# Nanobody replacements against a bacterial N-acetyltransferase domain-containing protein

Target sequence: MQGYRISTAFEEMDLDCIHQFISQSYWAKGVPRDTLDKAIRNSFCFGVFTESNQQIAFARLITDKATFAYLADVFVLPDYRGSGISKWLVSEIVSHADLQGLRRMILATRDAHGLYEQYGFKPIEPAENFMQIWNPNVYQGENQ

Starting nanobody (VHH) sequence: EVQLVESGGGLVQAGGSLRLSCVASGIPLKNMYLAWYRQPPGNERDWVATIVQQSETYADSVKGRFTVSRDNAKNTLYLQMNSLEPEDTATYYCWDIKHDIWGQGTLVTVSS

In silico complex, binder last:
């Protein structure tokens, strides 16, 4: 995409930018910095950068790059929305050479179903085959 | 070089059917990542259907009426369109997600 580049190099990820956005997100509000840093180190991450190397979008996959992936923490900074960056980022993820041959790639979304359906994602059927231990308040505590 | 060529468009009465073809060249046959879009007259392109590996997804406006399929031997993607309505009138394009390449389009006109 003209004017932007995607990188998967961990050393290029702007951890401050990523934490500042994700810790305010509806899905991970209050996530501690050290928790997110650990998650990023153990994930296959995608960053979108401007020509001046400012990070403006992010995604990460929890994956063994062989059998399974969970796509998480997808965002584009507000000032860069509306130019097709999300679509471009998702297309690069779905087509990435290291993410082929997986039995399953999944994600959870509150309101972006229309985006992901364009890239082949669909609601899980049968949904009851997926089970969870869910801790929605895991980041809520006196030691934030 | 990767190329996409759509065909099969034409004039059809409401309630009728058409089958569109998108012939791809230069793309590995094993895992084509192709989508159908359409551009109604005077409007933006709208997503219609996608096939990625074994997953088929459809826009709400076409679910139950349109079916995407492929023939790996012919390196061809198909869009079977049934129960056509005048609002389905558009130029239909196929898109290669991996290489960001569009075909030239094929016009479908549905008369009332």

The site on this N-acetyltransferase domain-containing protein joins two helical patches, Ser91/Val94/Ser95 and Glu117/Gln118/Tyr119, with the loops that follow them. The binder's CDR1 and CDR3 lie mainly against the first patch, while CDR2 and framework residues Tyr37 and Trp47 meet the stretch from Glu117 to Lys122. Numbering runs sequentially along each chain, without an antibody scheme.

All structures and binding outcomes here are predictions from modelled interfaces, not measurements. Each candidate is compared with the parent sequence, the best design up to that point.

## 1. N31Y

Predicted binding with N31Y holds about level. Neither asparagine nor tyrosine at this CDR1 position keeps in contact with the target, so the added ring apparently has no partner. The parent sequence stays.

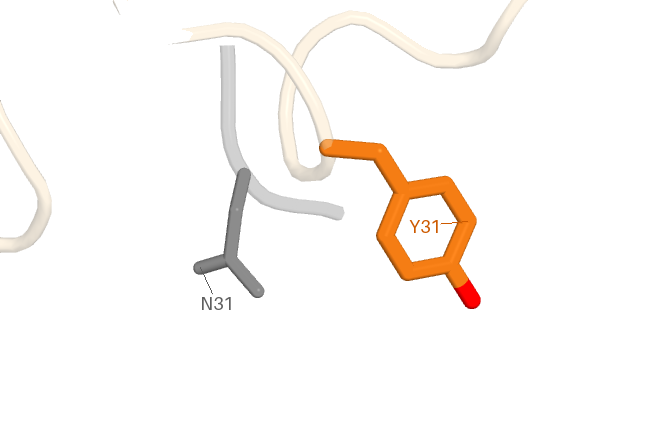
N31Y, with no target residue near enough to draw; close-ups show old side chains in gray, new ones in orange and target residues in blue. Here and below, any dashes link polar atoms that lie close in one sampled model; only those that persist from model to model count as bonds in the text.

## 2. I97M

I97M leaves the binder's predicted hold on the target tighter. In CDR3, Ile97 rests against the target's Ser91 and Tyr119; methionine keeps both and also reaches Val94. Its longer, unbranched chain probably fits this partly hydrophobic surface better. The gain comes although binder Tyr37 loses its hydrogen bond to Gln118 and binder Thr50 slips off Tyr119. I97M is carried forward.

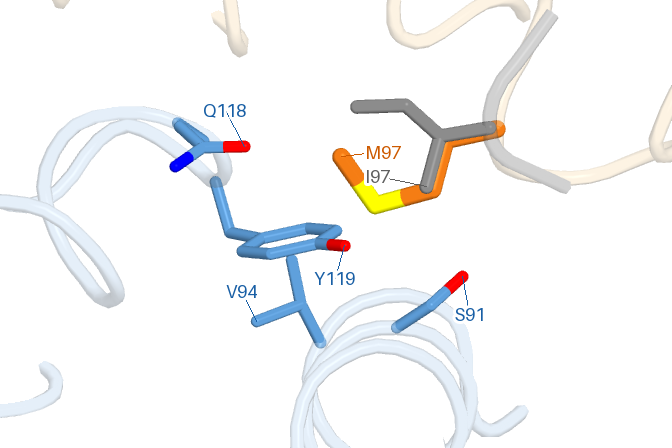
I97M with target Ser91, Val94, Gln118 and Tyr119.

## 3. Y33I/S55E/M97F

For Y33I/S55E/M97F, the prediction is weaker binding than the parent sequence. In CDR1, Ile33 keeps target Val94 and adds Ser95, but loses tyrosine's packing and hydrogen bond with Gln100. In CDR2, Glu55 trades a hydrogen bond to the target's Gly120 backbone for a salt bridge with Lys122. Phe97 no longer reaches Val94. The salt bridge evidently does not offset the combined losses, though no single replacement can be blamed.

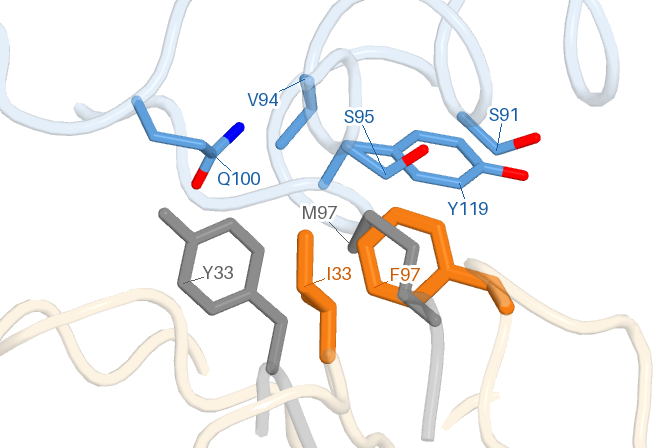
M97F and Y33I with target Ser91, Val94, Ser95, Gln100 and Tyr119.

## 4. Y33F/T57S/K98V

Introduced together, Y33F/T57S/K98V are predicted to impair binding. Phe33 lies against target Val94, Ser95 and Gln100 but has no hydroxyl to bond with Gln100. In CDR2, Ser57 keeps threonine's hydrogen bond to the Glu117 backbone and its contact with Lys122, yet loses packing against Glu117 and Gly120. In CDR3, Val98 only grazes Ser95, where lysine rested. Each replacement trims a side chain, so thinner contact is a plausible shared cause.

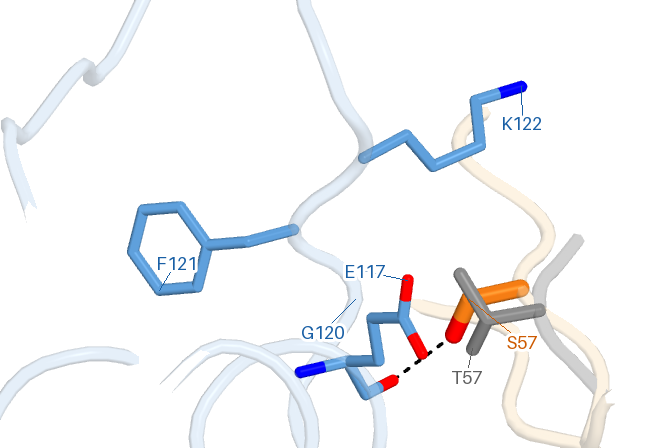
T57S with target Glu117, Gly120, Phe121 and Lys122.

## 5. S55D/Y58R/M97N

Predicted binding with S55D/Y58R/M97N worsens sharply. The complex cannot be modelled reliably, so the new contacts are unknown. In the parent sequence, Ser55 bonds to the target's Gly120 backbone, CDR2's Tyr58 brushes Glu117, and Met97 covers Ser91, Val94 and Tyr119. Aspartate cannot normally donate a hydrogen bond and asparagine is a poor match for a hydrophobic patch, but their effects cannot be separated from that of Arg58.

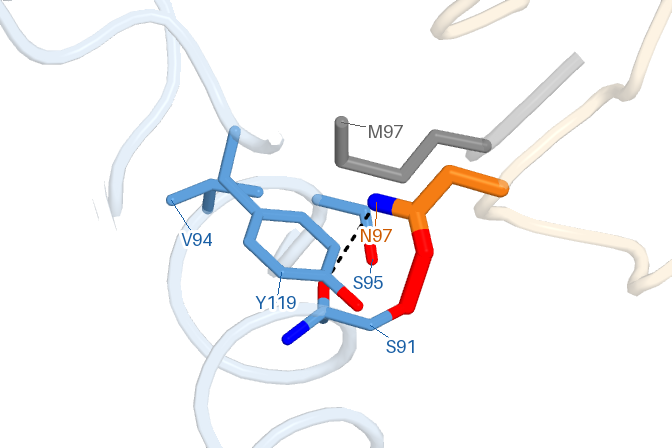
M97N with target Ser91, Val94, Ser95 and Tyr119.

## 6. S55T

S55T loosens the binder's predicted hold. Threonine retains a hydroxyl, yet the hydrogen bond to the target's Gly120 backbone disappears. Thr55 leans on Lys122 instead, and binder Thr57 loses its own contact with that lysine. The extra methyl may keep the hydroxyl from lining up with the backbone.

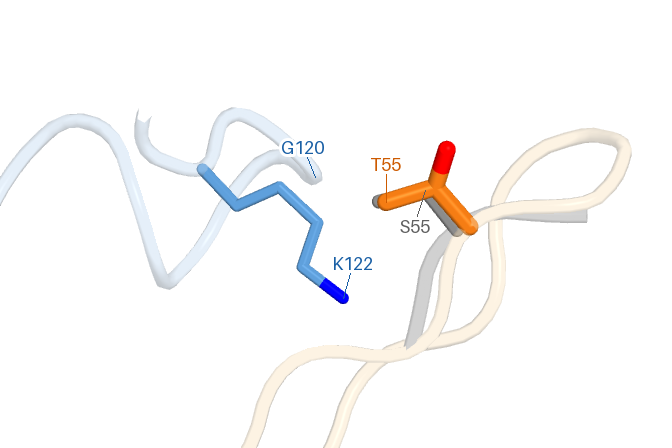
S55T with target Gly120 and Lys122.

## 7. T50L

The prediction for T50L is binding far weaker than the parent sequence. Thr50 in CDR2 sits against target Gln118 and hydrogen-bonds to its backbone. Leucine is larger and has no hydroxyl, so it may crowd the site while leaving a backbone group unpaired. This remains an inference, because no dependable binding arrangement emerges.

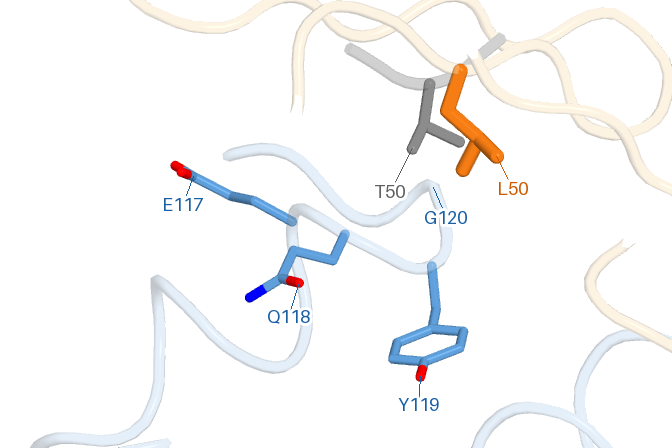
T50L with target Glu117, Gln118, Tyr119 and Gly120.

## 8. S55G

In this binder, S55G is predicted to impair binding severely. Glycine loses the hydrogen bond to target Gly120 and makes only a glancing contact with Lys122; it may also make CDR2 more flexible. A smaller and a larger residue have now both fared worse, suggesting that serine's well-placed hydroxyl is what matters.

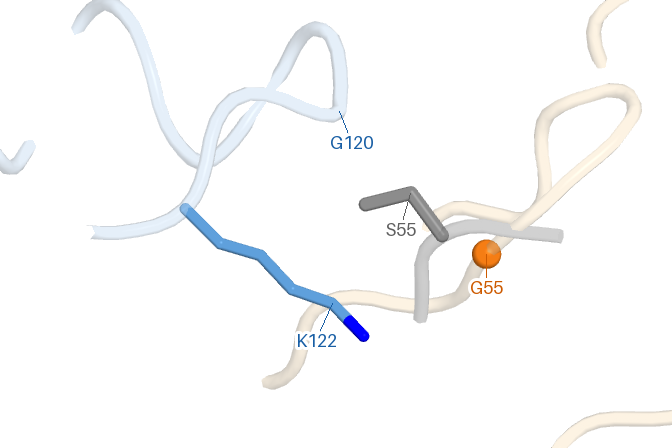
S55G with target Gly120 and Lys122.

## 9. W95I

Predicted binding with W95I worsens. Trp95 in CDR3 lies against target Tyr119, whereas isoleucine makes no lasting contact. Binder Met97 also loses its packing against Ser91 and Val94, and binder Tyr33 its packing against Gln100. Gains elsewhere, including hydrogen bonds to the target's Gln118 and Ser91, do not compensate. The broad indole ring probably supports its neighbours as well as touching the target.

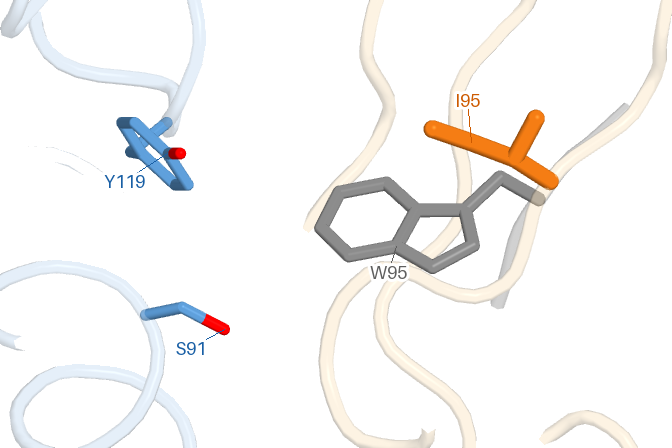
W95I with target Ser91 and Tyr119.

## 10. T57K

T57K leaves the predicted hold much looser, with no trustworthy model of the complex. Thr57 bonds to the target's Glu117 backbone and nestles among Glu117, Gly120 and Lys122. Lysine might seem a partner for the glutamate, but it removes the short hydroxyl-bearing side chain and could bring positive charge near Lys122. Either may contribute.

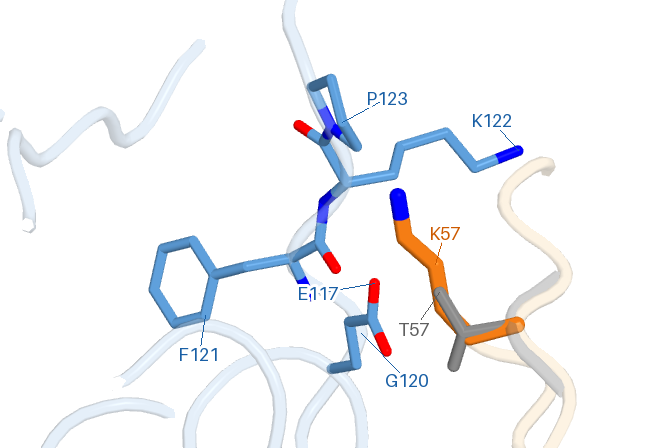
T57K laid onto the earlier design's pose, with target Glu117, Gly120, Phe121, Lys122 and Pro123.

## 11. W95R

For W95R, predicted binding is weaker than the parent sequence. Arginine, like isoleucine, fails to keep tryptophan's contact with target Tyr119. Binder Tyr33 switches from Gln100 to Tyr119, and binder Met97 comes away from Ser91. Neither a hydrophobic branch nor a long charged chain seems to substitute for the aromatic ring.

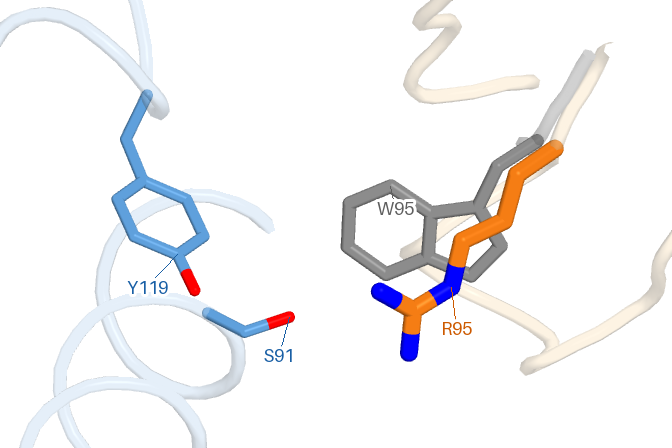
W95R with target Ser91 and Tyr119.

## 12. E56G/T57L/M97R

Introduced together, E56G/T57L/M97R are predicted to impair binding greatly, and the binder cannot be placed with confidence. In the parent sequence, CDR2's Glu56 makes a backbone hydrogen bond to target Lys122, which a flexible glycine might destabilize. Leu57 lacks the hydroxyl for the Glu117 backbone, and Arg97 would bring charge to the Val94/Tyr119 patch. The individual contributions are unresolved.

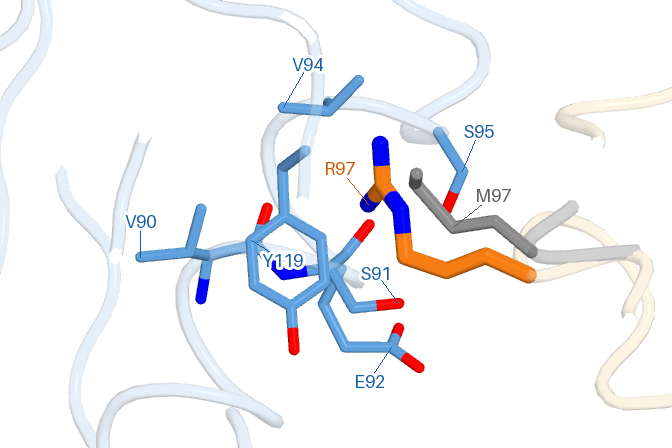
M97R laid onto the earlier design's pose, with target Val90, Ser91, Glu92, Val94, Ser95 and Tyr119.

## 13. N31Y/M32F/L34M

Predicted binding with N31Y/M32F/L34M improves. None of the original CDR1 residues keeps a target contact; afterwards, Tyr31 just brushes target Gly101, while Phe32 and Met34 still make none. Elsewhere, binder Thr50 regains Tyr119 and binder Val52 reaches Val94, suggesting that the loops settle differently. Binder Asp60 also moves clear of the like-charged Glu117, but that happens in candidates 3, 6 and 8 too, so it is not sufficient. N31Y alone was neutral in the starting sequence, and the credit stays with the group. All three replacements are carried forward.

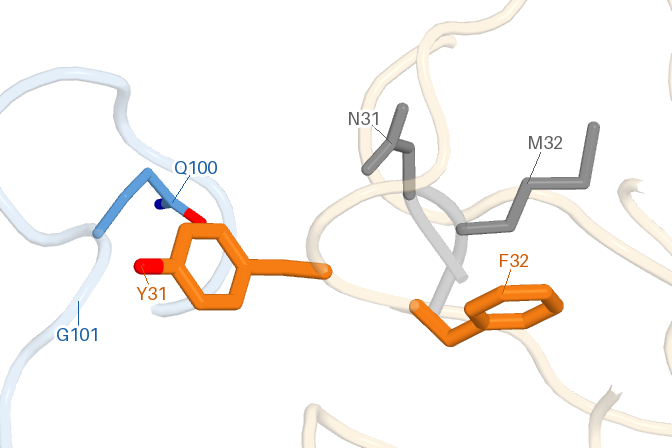
N31Y and M32F with target Gln100 and Gly101.

## 14. L29S

L29S leaves the predicted hold about as it was. Neither side chain at this CDR1 position engages the target, which may be why a hydrophobic-to-polar change is tolerated. The parent sequence keeps Leu29.

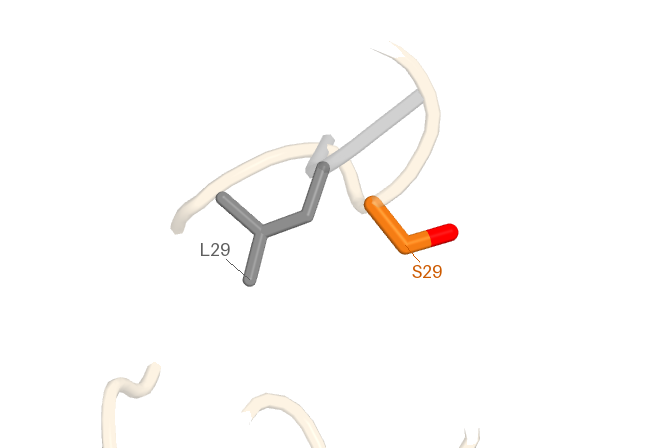
L29S, with no target residue near enough to draw.

## 15. P28T

For P28T, predicted binding is improved over the parent sequence. Neither proline nor threonine at this CDR1 position holds a target contact, but binder Gln53 in CDR2 gains a hydrogen bond to the target's Gly101 backbone. Removing proline's constraint may let the adjacent loops adjust, although the contacts do not show how. P28T is carried forward.

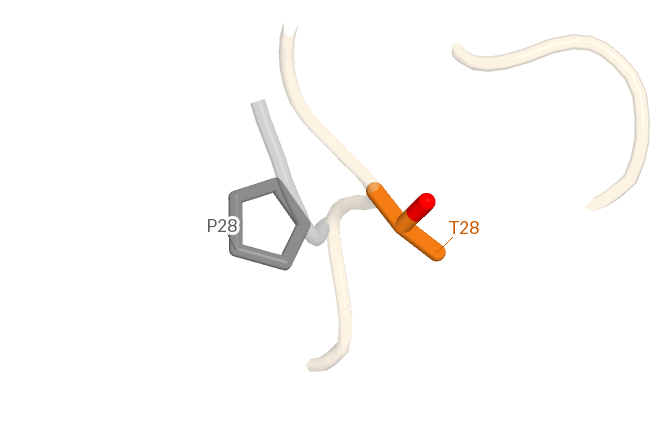
P28T, with no target residue near enough to draw.

## Final design and what the target wants

The best design carries P28T/N31Y/M32F/L34M/I97M. It is predicted to bind far better than the start, with a confidently modelled interface.

Final sequence: EVQLVESGGGLVQAGGSLRLSCVASGITLKYFYMAWYRQPPGNERDWVATIVQQSETYADSVKGRFTVSRDNAKNTLYLQMNSLEPEDTATYYCWDMKHDIWGQGTLVTVSS

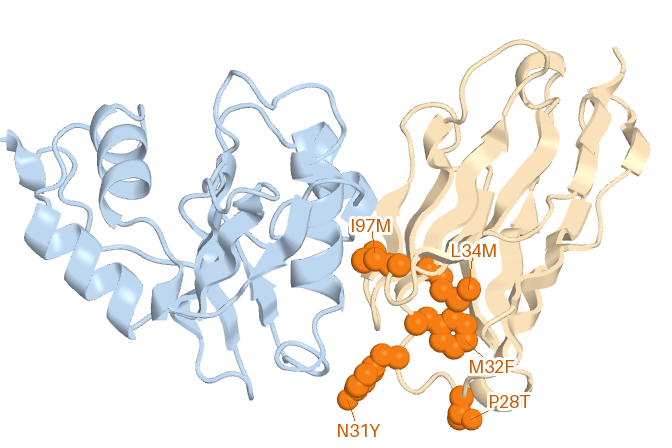
The whole final complex, with the target in pale blue, the binder in pale orange and side chains that differ from the start as orange spheres.

The predictions favor small hydroxyl side chains in CDR2 that pair with the target's backbone: Thr50 with Gln118, Ser55 with Gly120 and Thr57 with Glu117. The binder's Gln53 and Glu56 extend this bonding to Gly101 and Lys122, with framework Trp47 alongside Glu117 and Gln118.

On the helical surface, they favor aromatic and flexible hydrophobic cover: binder Trp95 against Tyr119, and Met97 across Ser91, Val94, Ser95 and Tyr119. Binder Tyr33 and Lys98 cover Ser95 and Gln100, though their replacements were tested only in combinations. The starting hydrogen bonds from Tyr33 and Tyr37 are absent from the final model and appear dispensable. CDR1 changes can help indirectly, and Tyr31 ends up against target Gly101.

The predictions argue against bulk or charge in place of the CDR2 hydroxyls, against even glycine or threonine at binder position 55, and against losing the ring at 95. Polar or charged residues at 97 look unpromising, though that evidence comes only from combined replacements.